The target was a TipAS antibiotic-recognition domain-containing protein from Lachnospiraceae.

Target sequence: MKNGKKHYIKTVSSEEMQKGYAKVVEWYGGKEQFLSVANNPISKEAAESYNQQFDNLLYKLAAKKVCSPDSSEVRELVSEYGFLMKQLSQIKKEHGLMVAQAQYYRNEKIKPMIDEKYGNGTAEFFAQAFEAFYKDK

Starting nanobody, numbered sequentially rather than by an antibody scheme: QVQLQESGGGLVQPGGSLRLSCAASGTPYSPPVMGWYRQAPGKERELVASILGDDDTVYAESVEGRFTISRDNVKNTLYLQMNSLKPEDTAMYYCRDIFFSSWGQGTQVTVSS

Predicted complex (target, then binder):
């Protein structure tokens, strides 16, 4: 390992530095862990494999949109997605990332794209499913 | 699945400014962490700036106060505003989705008299 030692320090005001590190601390536990990930990317082949697995899970989740977003079948798929995200990202907890994904699916420019790919109402269903699973975490 | 396309590089005199753009498209998820890296001839690729979400930013010491990273989630576009450019900033600049190791093709920045 040959990273994490240099030019990662923000020297702007203390308030902006604190805002700049909130997600670094929450998602990675600190600056050194973040730098380790940022400077040691996984291989292209591994990334492609993860992308296929995420896409497959989203198709499976979309197929369950007739179910409650809090049903056991849906929770299992969301849990599997979160676990893959945690493994890929090497983060301590996927909570913040998954909440951000739920908000993404509710964006008015994004919803039509998701619904075109996976069917009407799917973007909102994804958002509800991620929220239902992560609201208590 | 993220497709990344950098633009905005060019030749500029010392003290000048450039704004780099990175369009991200084709993904059913928002990349939660994006970054700009650069590689000068004969040197290792180094992290220049990163943004977590759309507001938490981190910079390399060598560019602090001169470069600003930002992101437009509606356009799925990452920006790097580079001011007070120095010859030492000459490099190929790459945007990257840090989580999925996706790289763009890069855009050349050359700072020369």
């Amino acid at each position: 390992m040959k990273n994490g030692k240099k030019h990662y320090i923000k020297t702007v005001s203390s308030e902006e530095m604190q805002k700049g590190y909130a997600k670094v601390v929450e998602w990675y536990g600190g600056k050194e862990q973040f730098l380790s990930v940022a400077n040691n990317p996984i291989s292209k082949e591994a990334a492609e494999s993860y992308n296929q697995q995420f896409d497959n899970l989203l198709y499976k989740l979309a197929a369950k949109k007739v179910c409650s977003p809090d049903s056991s079948e849906v929770r299992e798929l969301v849990s599997e997605y979160g676990f893959l995200m945690k493994q890929l990202s090497q983060i301590k907890k996927e909570h913040g990332l998954m909440v951000a994904q739920a908000q993404y699916y509710r964006n008015e420019k994004i919803k039509p794209m998701i619904d075109e790919k996976y069917g009407n109402g799917t973007a909102e269903f994804f958002a509800q499913a991620f929220e239902a699973f992560y609201k208590d975490k | 699945q993220v497709q990344l396309q950098e633009s905005g590089g060019g030749l500029v005199q010392p003290g000048g400014s450039l704004r780099l753009s990175c369009a991200a498209s084709g993904t059913p998820y928002s990349p939660p962490v994006m970054g700009w890296y650069r590689q000068a001839p004969g040197k290792e690729r180094e992290l220049v700036a990163s943004i977590l979400g759309d507001d938490d930013t981190v910079y390399a010491e060598s560019v602090e106060g001169r470069f600003t990273i930002s992101r437009d989630n509606v356009k799925n576009t990452l920006y790097l505003q580079m001011n007070s450019l120095k010859p030492e900033d000459t490099a190929m600049y790459y945007c990257r989705d840090i989580f999925f190791s996706s790289w763009g093709q890069g855009t050349q920045v050359t700072v020369s008299s």

All structures and changes in binding described here were computed, and none was checked by measurement.

## Mutant 1: positions 58 and 98

When it came to V to S at position 58 and I to M at position 98, predicted binding got worse. In CDR2, V58 had rested against target Y8 and Y21, and in CDR3, I98 against target A38. The mutant could not be placed reliably, so lost hydrophobic packing was only a possible cause.

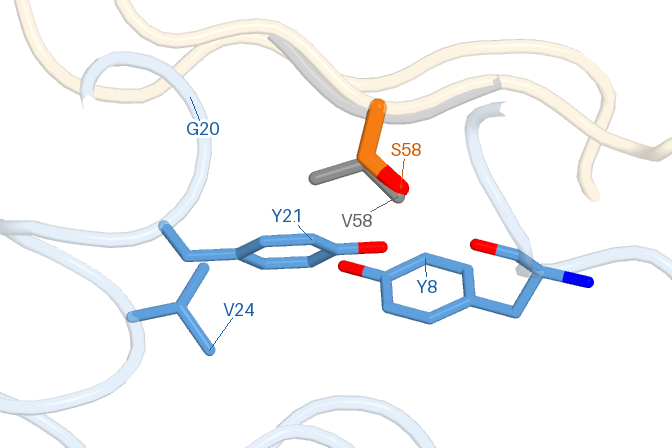
V to S at position 58, overlaid on the earlier pose, with the old side chain gray, the new orange, and target Y8, G20, Y21 and V24 blue. The close-ups each come from a single predicted structure, whose polar contacts are dashed; the text goes by what most predictions agree on, which may be fewer bonds.

## Mutant 2: positions 57 and 58

Predicted affinity after T to V at position 57 and V to M at position 58 stood about level with that of the starting design, which was retained. Residue 57 remained peripheral. In a shifted pose, the longer methionine kept target Y21 and exchanged Y8 for M17, K31 and F34, apparently an even trade.

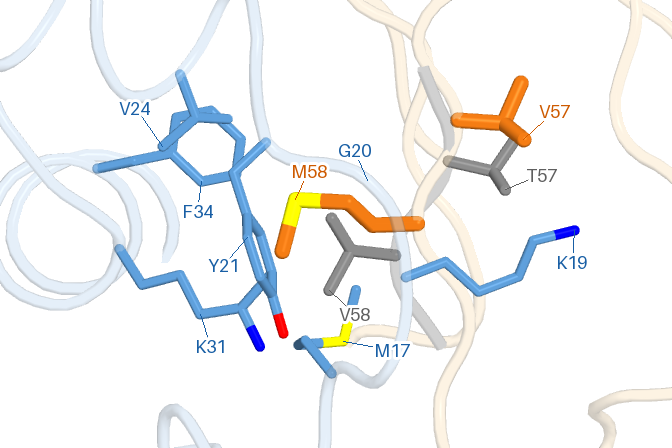
V to M at position 58 and T to V at 57, with target M17, Y21, K31 and F34.

## Mutant 3: positions 30, 99 and 100

It seemed that S to A at position 30, F to Y at position 99 and F to A at position 100 left predicted affinity roughly where it was, and none was kept. A30 preserved the backbone hydrogen bond to target Q101. A100 gave up packing against target F54 and L88, a loss perhaps offset by a new hydrogen bond from Y99 to target Y28.

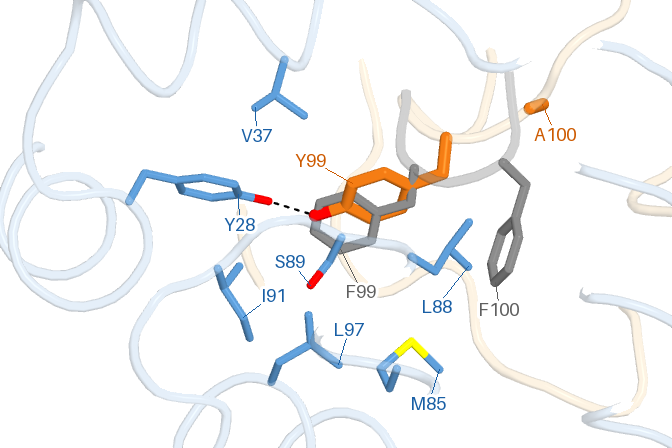
F to Y at position 99 and F to A at 100, with target Y28, V37, L88 and S89.

## Mutant 4: positions 52, 98 and 99

The mutant with L to W at position 52, I to F at position 98 and F to Y at position 99 was a worse predicted binder than the starting design. No dependable pose emerged. L52 had been surrounded by target K23, V24, W27, Y28 and F34, where tryptophan may have been too bulky.

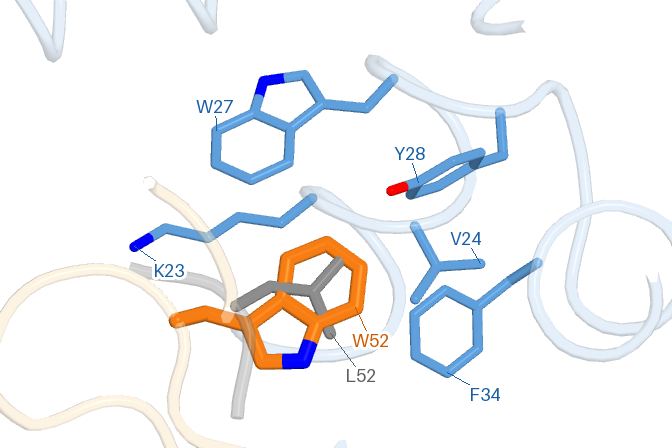
L to W at position 52, with target K23, V24, W27, Y28 and F34.

## Mutant 5: positions 50 and 100

With S to D at position 50 and F to Y at position 100, modelled binding weakened. The binder shifted: D50 lost serine's contact with target F34, and Y100 left target F54 and L88 to graze N51. Both substitutions added polarity beside nonpolar side chains, where shedding water was probably costly.

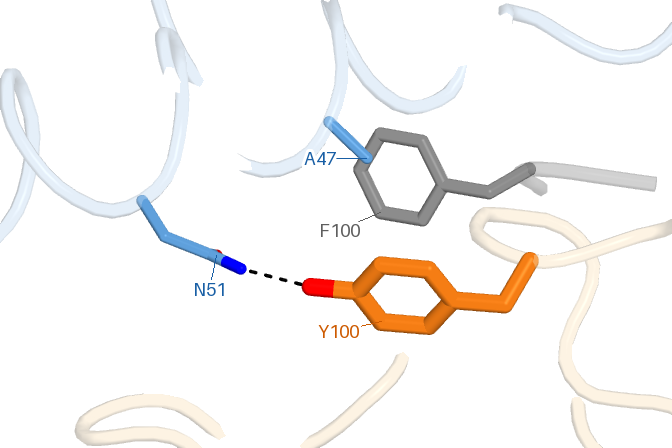
F to Y at position 100, with target A47 and N51 and the old binder overlaid on the new pose.

## Mutant 6: positions 28 and 100

Computed affinity after P to Y at position 28 and F to R at position 100 stood above that of the starting design, and both were carried forward. CDR1 settled differently: the backbone hydrogen bond of residue 28 moved from target Y105 to Y104, while binder T27 and Y29 gained packing against target M113 and I114, respectively. R100 lay against target N51, a plausible polar partner. Neither substitution could be credited alone.

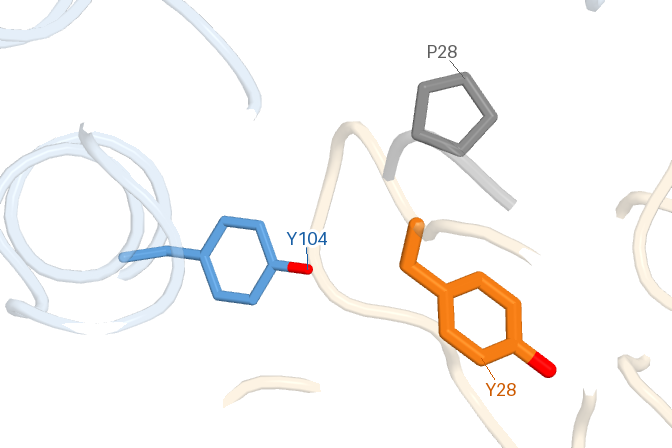
P to Y at position 28, with target Y104 and the old binder overlaid on the new pose.

## Mutant 7: positions 29 and 101

It appeared that Y to M at position 29 and S to F at position 101 left predicted affinity lower. Y29 had packed against target I114, K117 and Y118 and made a backbone hydrogen bond to Y105, whereas methionine only skimmed that surface. F101 leaned on target K44, seemingly too little compensation.

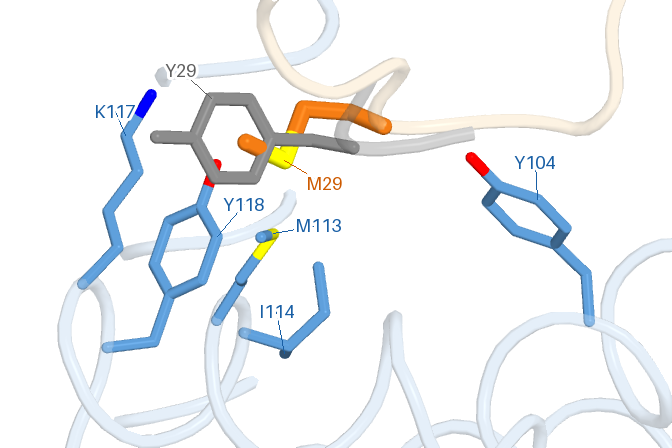
Y to M at position 29, with target Y104, I114, K117 and Y118.

## Mutant 8: positions 30 and 50

The mutant with S to M at position 30 and S to W at position 50 was predicted to bind far worse than the best design so far. M30 engaged target A100, Q101 and Y104, and W50 still met target F34. The pose moved and CDR1 traded hydrogen bonds, perhaps to accommodate the bulk, but the contacts did not explain so large a drop.

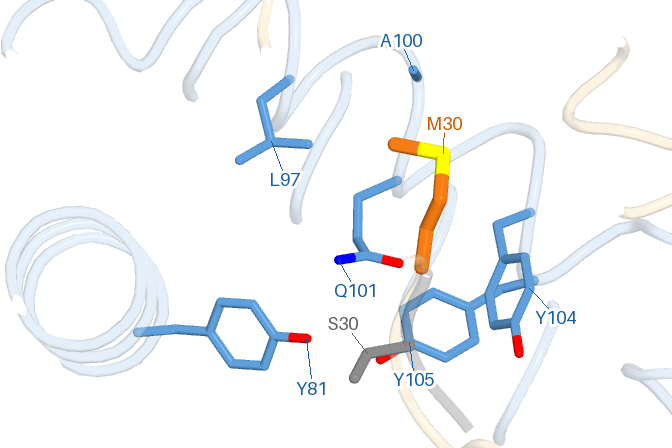
S to M at position 30, with target A100, Q101 and Y104.

## Mutant 9: positions 31, 96 and 101

When it came to P to Q at position 31, R to I at position 96 and S to G at position 101, computed binding got worse. Q31 gained a backbone hydrogen bond to target Q101, but I96 lost arginine's contact with target P41. Removing proline and adding glycine may also have loosened the loops.

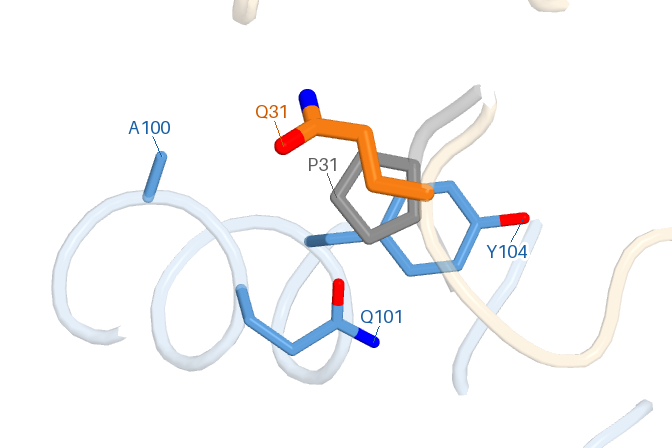
P to Q at position 31, with target A100, Q101 and Y104.

## Mutant 10: positions 52 and 57

Predicted affinity after L to A at position 52 and T to V at position 57 exceeded that of the best design so far, and both were kept. A52 held target W27 but released F34, while V57 only brushed target G20. The smaller residue 52 may have allowed the accompanying shift, in which binder Y28 gained packing against target I114 and K117.

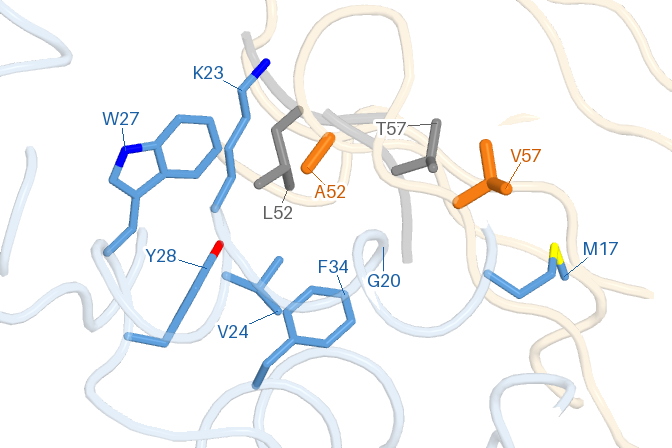
L to A at position 52 and T to V at 57, with target G20, W27 and F34.

## Mutant 11: positions 28 and 54

It seemed that Y to H at position 28 and D to W at position 54 lowered modelled affinity. Histidine kept tyrosine's target partners, M113, I114 and K117, though its smaller ring may have covered them less well. W54 found no lasting partner, and neighbouring binder D55 lost its salt bridge to target K23.

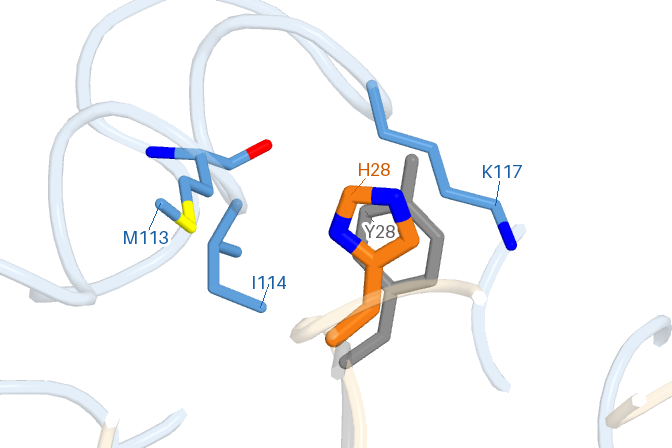
Y to H at position 28, with target M113, I114 and K117.

## Mutant 12: positions 57 and 98

The mutant with V to S at position 57 and I to L at position 98 was a far worse predicted binder than the best design so far. Locally little changed: S57 stayed peripheral, and L98 touched target A38 as well as F34. However, R100 lost a hydrogen bond to target Y81 and W103 left target P41, suggesting that altered branching at 98 might have disturbed CDR3.

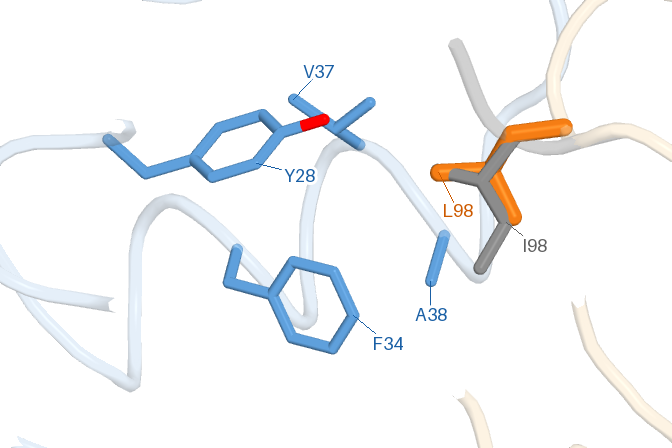
I to L at position 98, with target Y28, F34, V37 and A38.

## Mutant 13: positions 58 and 100

With V to F at position 58 and R to Y at position 100, predicted binding fell steeply. Arginine had both packed against target F54 and L88 and hydrogen-bonded to Y81, probably helped by its flexible stem and polar tip. Tyrosine met target A47 instead. In the shifted pose, residue 58 abandoned target I9, G20 and Y21 for V12, M17 and L35.

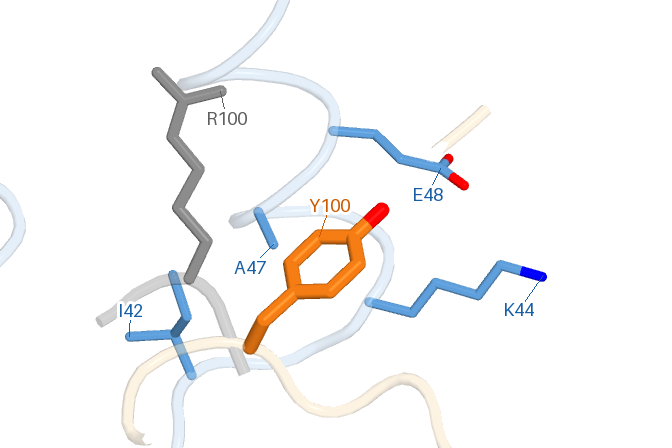
R to Y at position 100, with target I42, K44, A47 and E48 and the old binder overlaid on the new pose.

## Mutant 14: positions 52, 56 and 57

Computed affinity after A to I at position 52, D to N at position 56 and V to T at position 57 stood far below that of the best design so far. D56 had hydrogen-bonded to the target backbone at A22 and K23, and neutral asparagine kept only the K23 bond. I52 reached target F34 while I98 lost it, so renewed bulk may have displaced the binder.

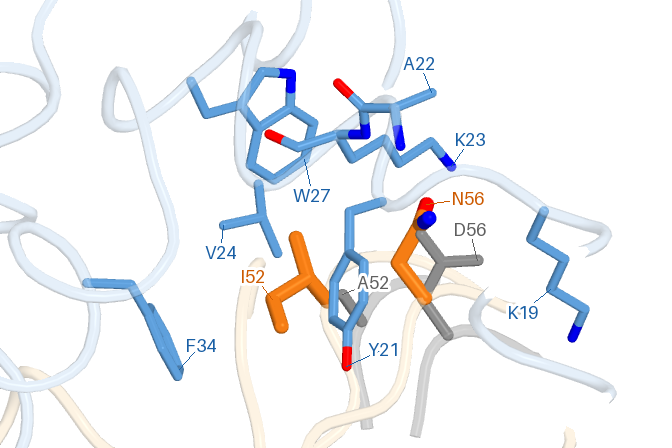
D to N at position 56 and A to I at 52, with target A22, K23, W27 and F34.

## Mutant 15: positions 28 and 101

It appeared that Y to E at position 28 and S to T at position 101 left predicted affinity much lower. E28 formed a salt bridge with target K117 but lost M113. Residue 101 loosened from target I42, and W103 from target P41. The new charge pair apparently could not repay the lost packing.

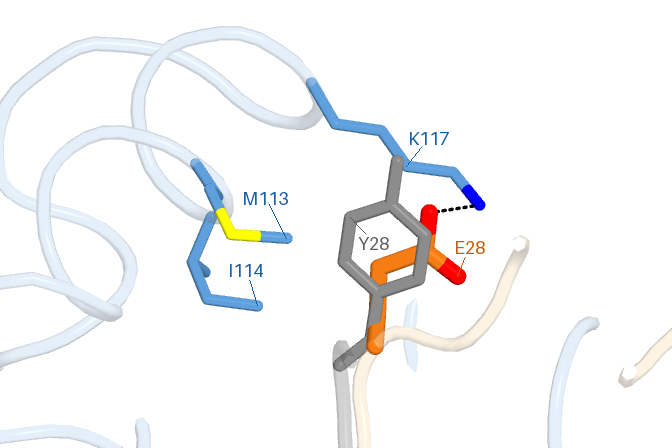
Y to E at position 28, with target M113, I114 and K117.

## Mutant 16: positions 31, 99 and 102

The mutant with P to I at position 31, F to M at position 99 and S to H at position 102 was a better predicted binder than the best design so far, and all three were kept. Like phenylalanine, M99 touched target S89, I91 and L97, but it exchanged M85 for W27 and Y28, perhaps because a flexible chain fitted better. H102 added packing against target N51, while residue 31 still had no stable contact. Their contributions were not separated.

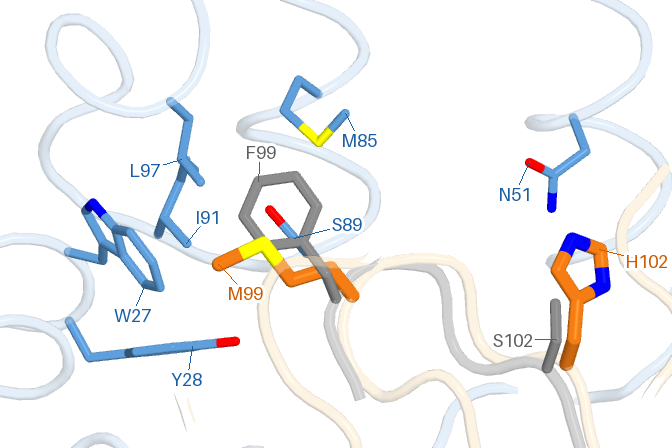
F to M at position 99 and S to H at 102, with target W27, Y28, N51, I91 and L97.

## What the predictions favored

Mutant 16 was the best design overall, with a confidently modelled interface and far better predicted binding than the start. It carried Y28, I31, A52, V57, M99, R100 and H102.

Final sequence: QVQLQESGGGLVQPGGSLRLSCAASGTYYSIPVMGWYRQAPGKERELVASIAGDDDVVYAESVEGRFTISRDNVKNTLYLQMNSLKPEDTAMYYCRDIMRSHWGQGTQVTVSS

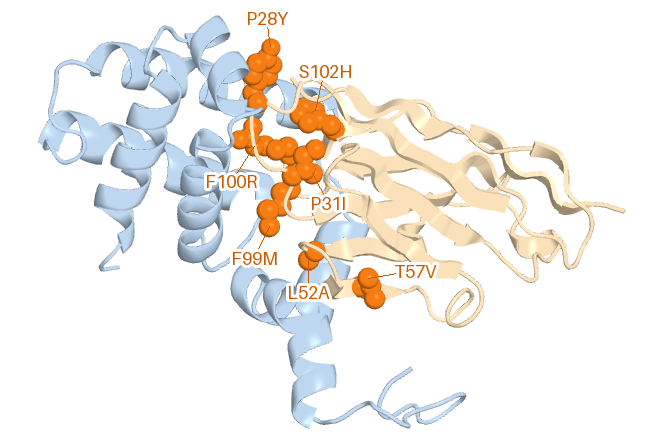
The final complex, with the target pale blue, the binder pale orange and the substituted side chains as orange spheres.

Because substitutions always came in groups, preferences at single positions remained inferences. The predictions favored tyrosine at binder position 28 against target M113, I114 and K117, a flexible hydrophobic chain at 99 among target W27, Y28, I91 and L97, and arginine at 100, packing against target F54, M85 and L88 while hydrogen-bonding to N51 and Y81. Around target W27 and F34, they favored small residues at binder positions 50 and 52, alongside P32, V33 and I98. Hydrogen bonds from binder T27, S30, Y37, D56 and R96 supported this packing.

The changes to avoid, on the same predictions, were bulk at 50 or 52, acidic residues at 28 or 50, tyrosine at 100, and replacement of Y29, D56, R96 or I98, even by a close chemical relative.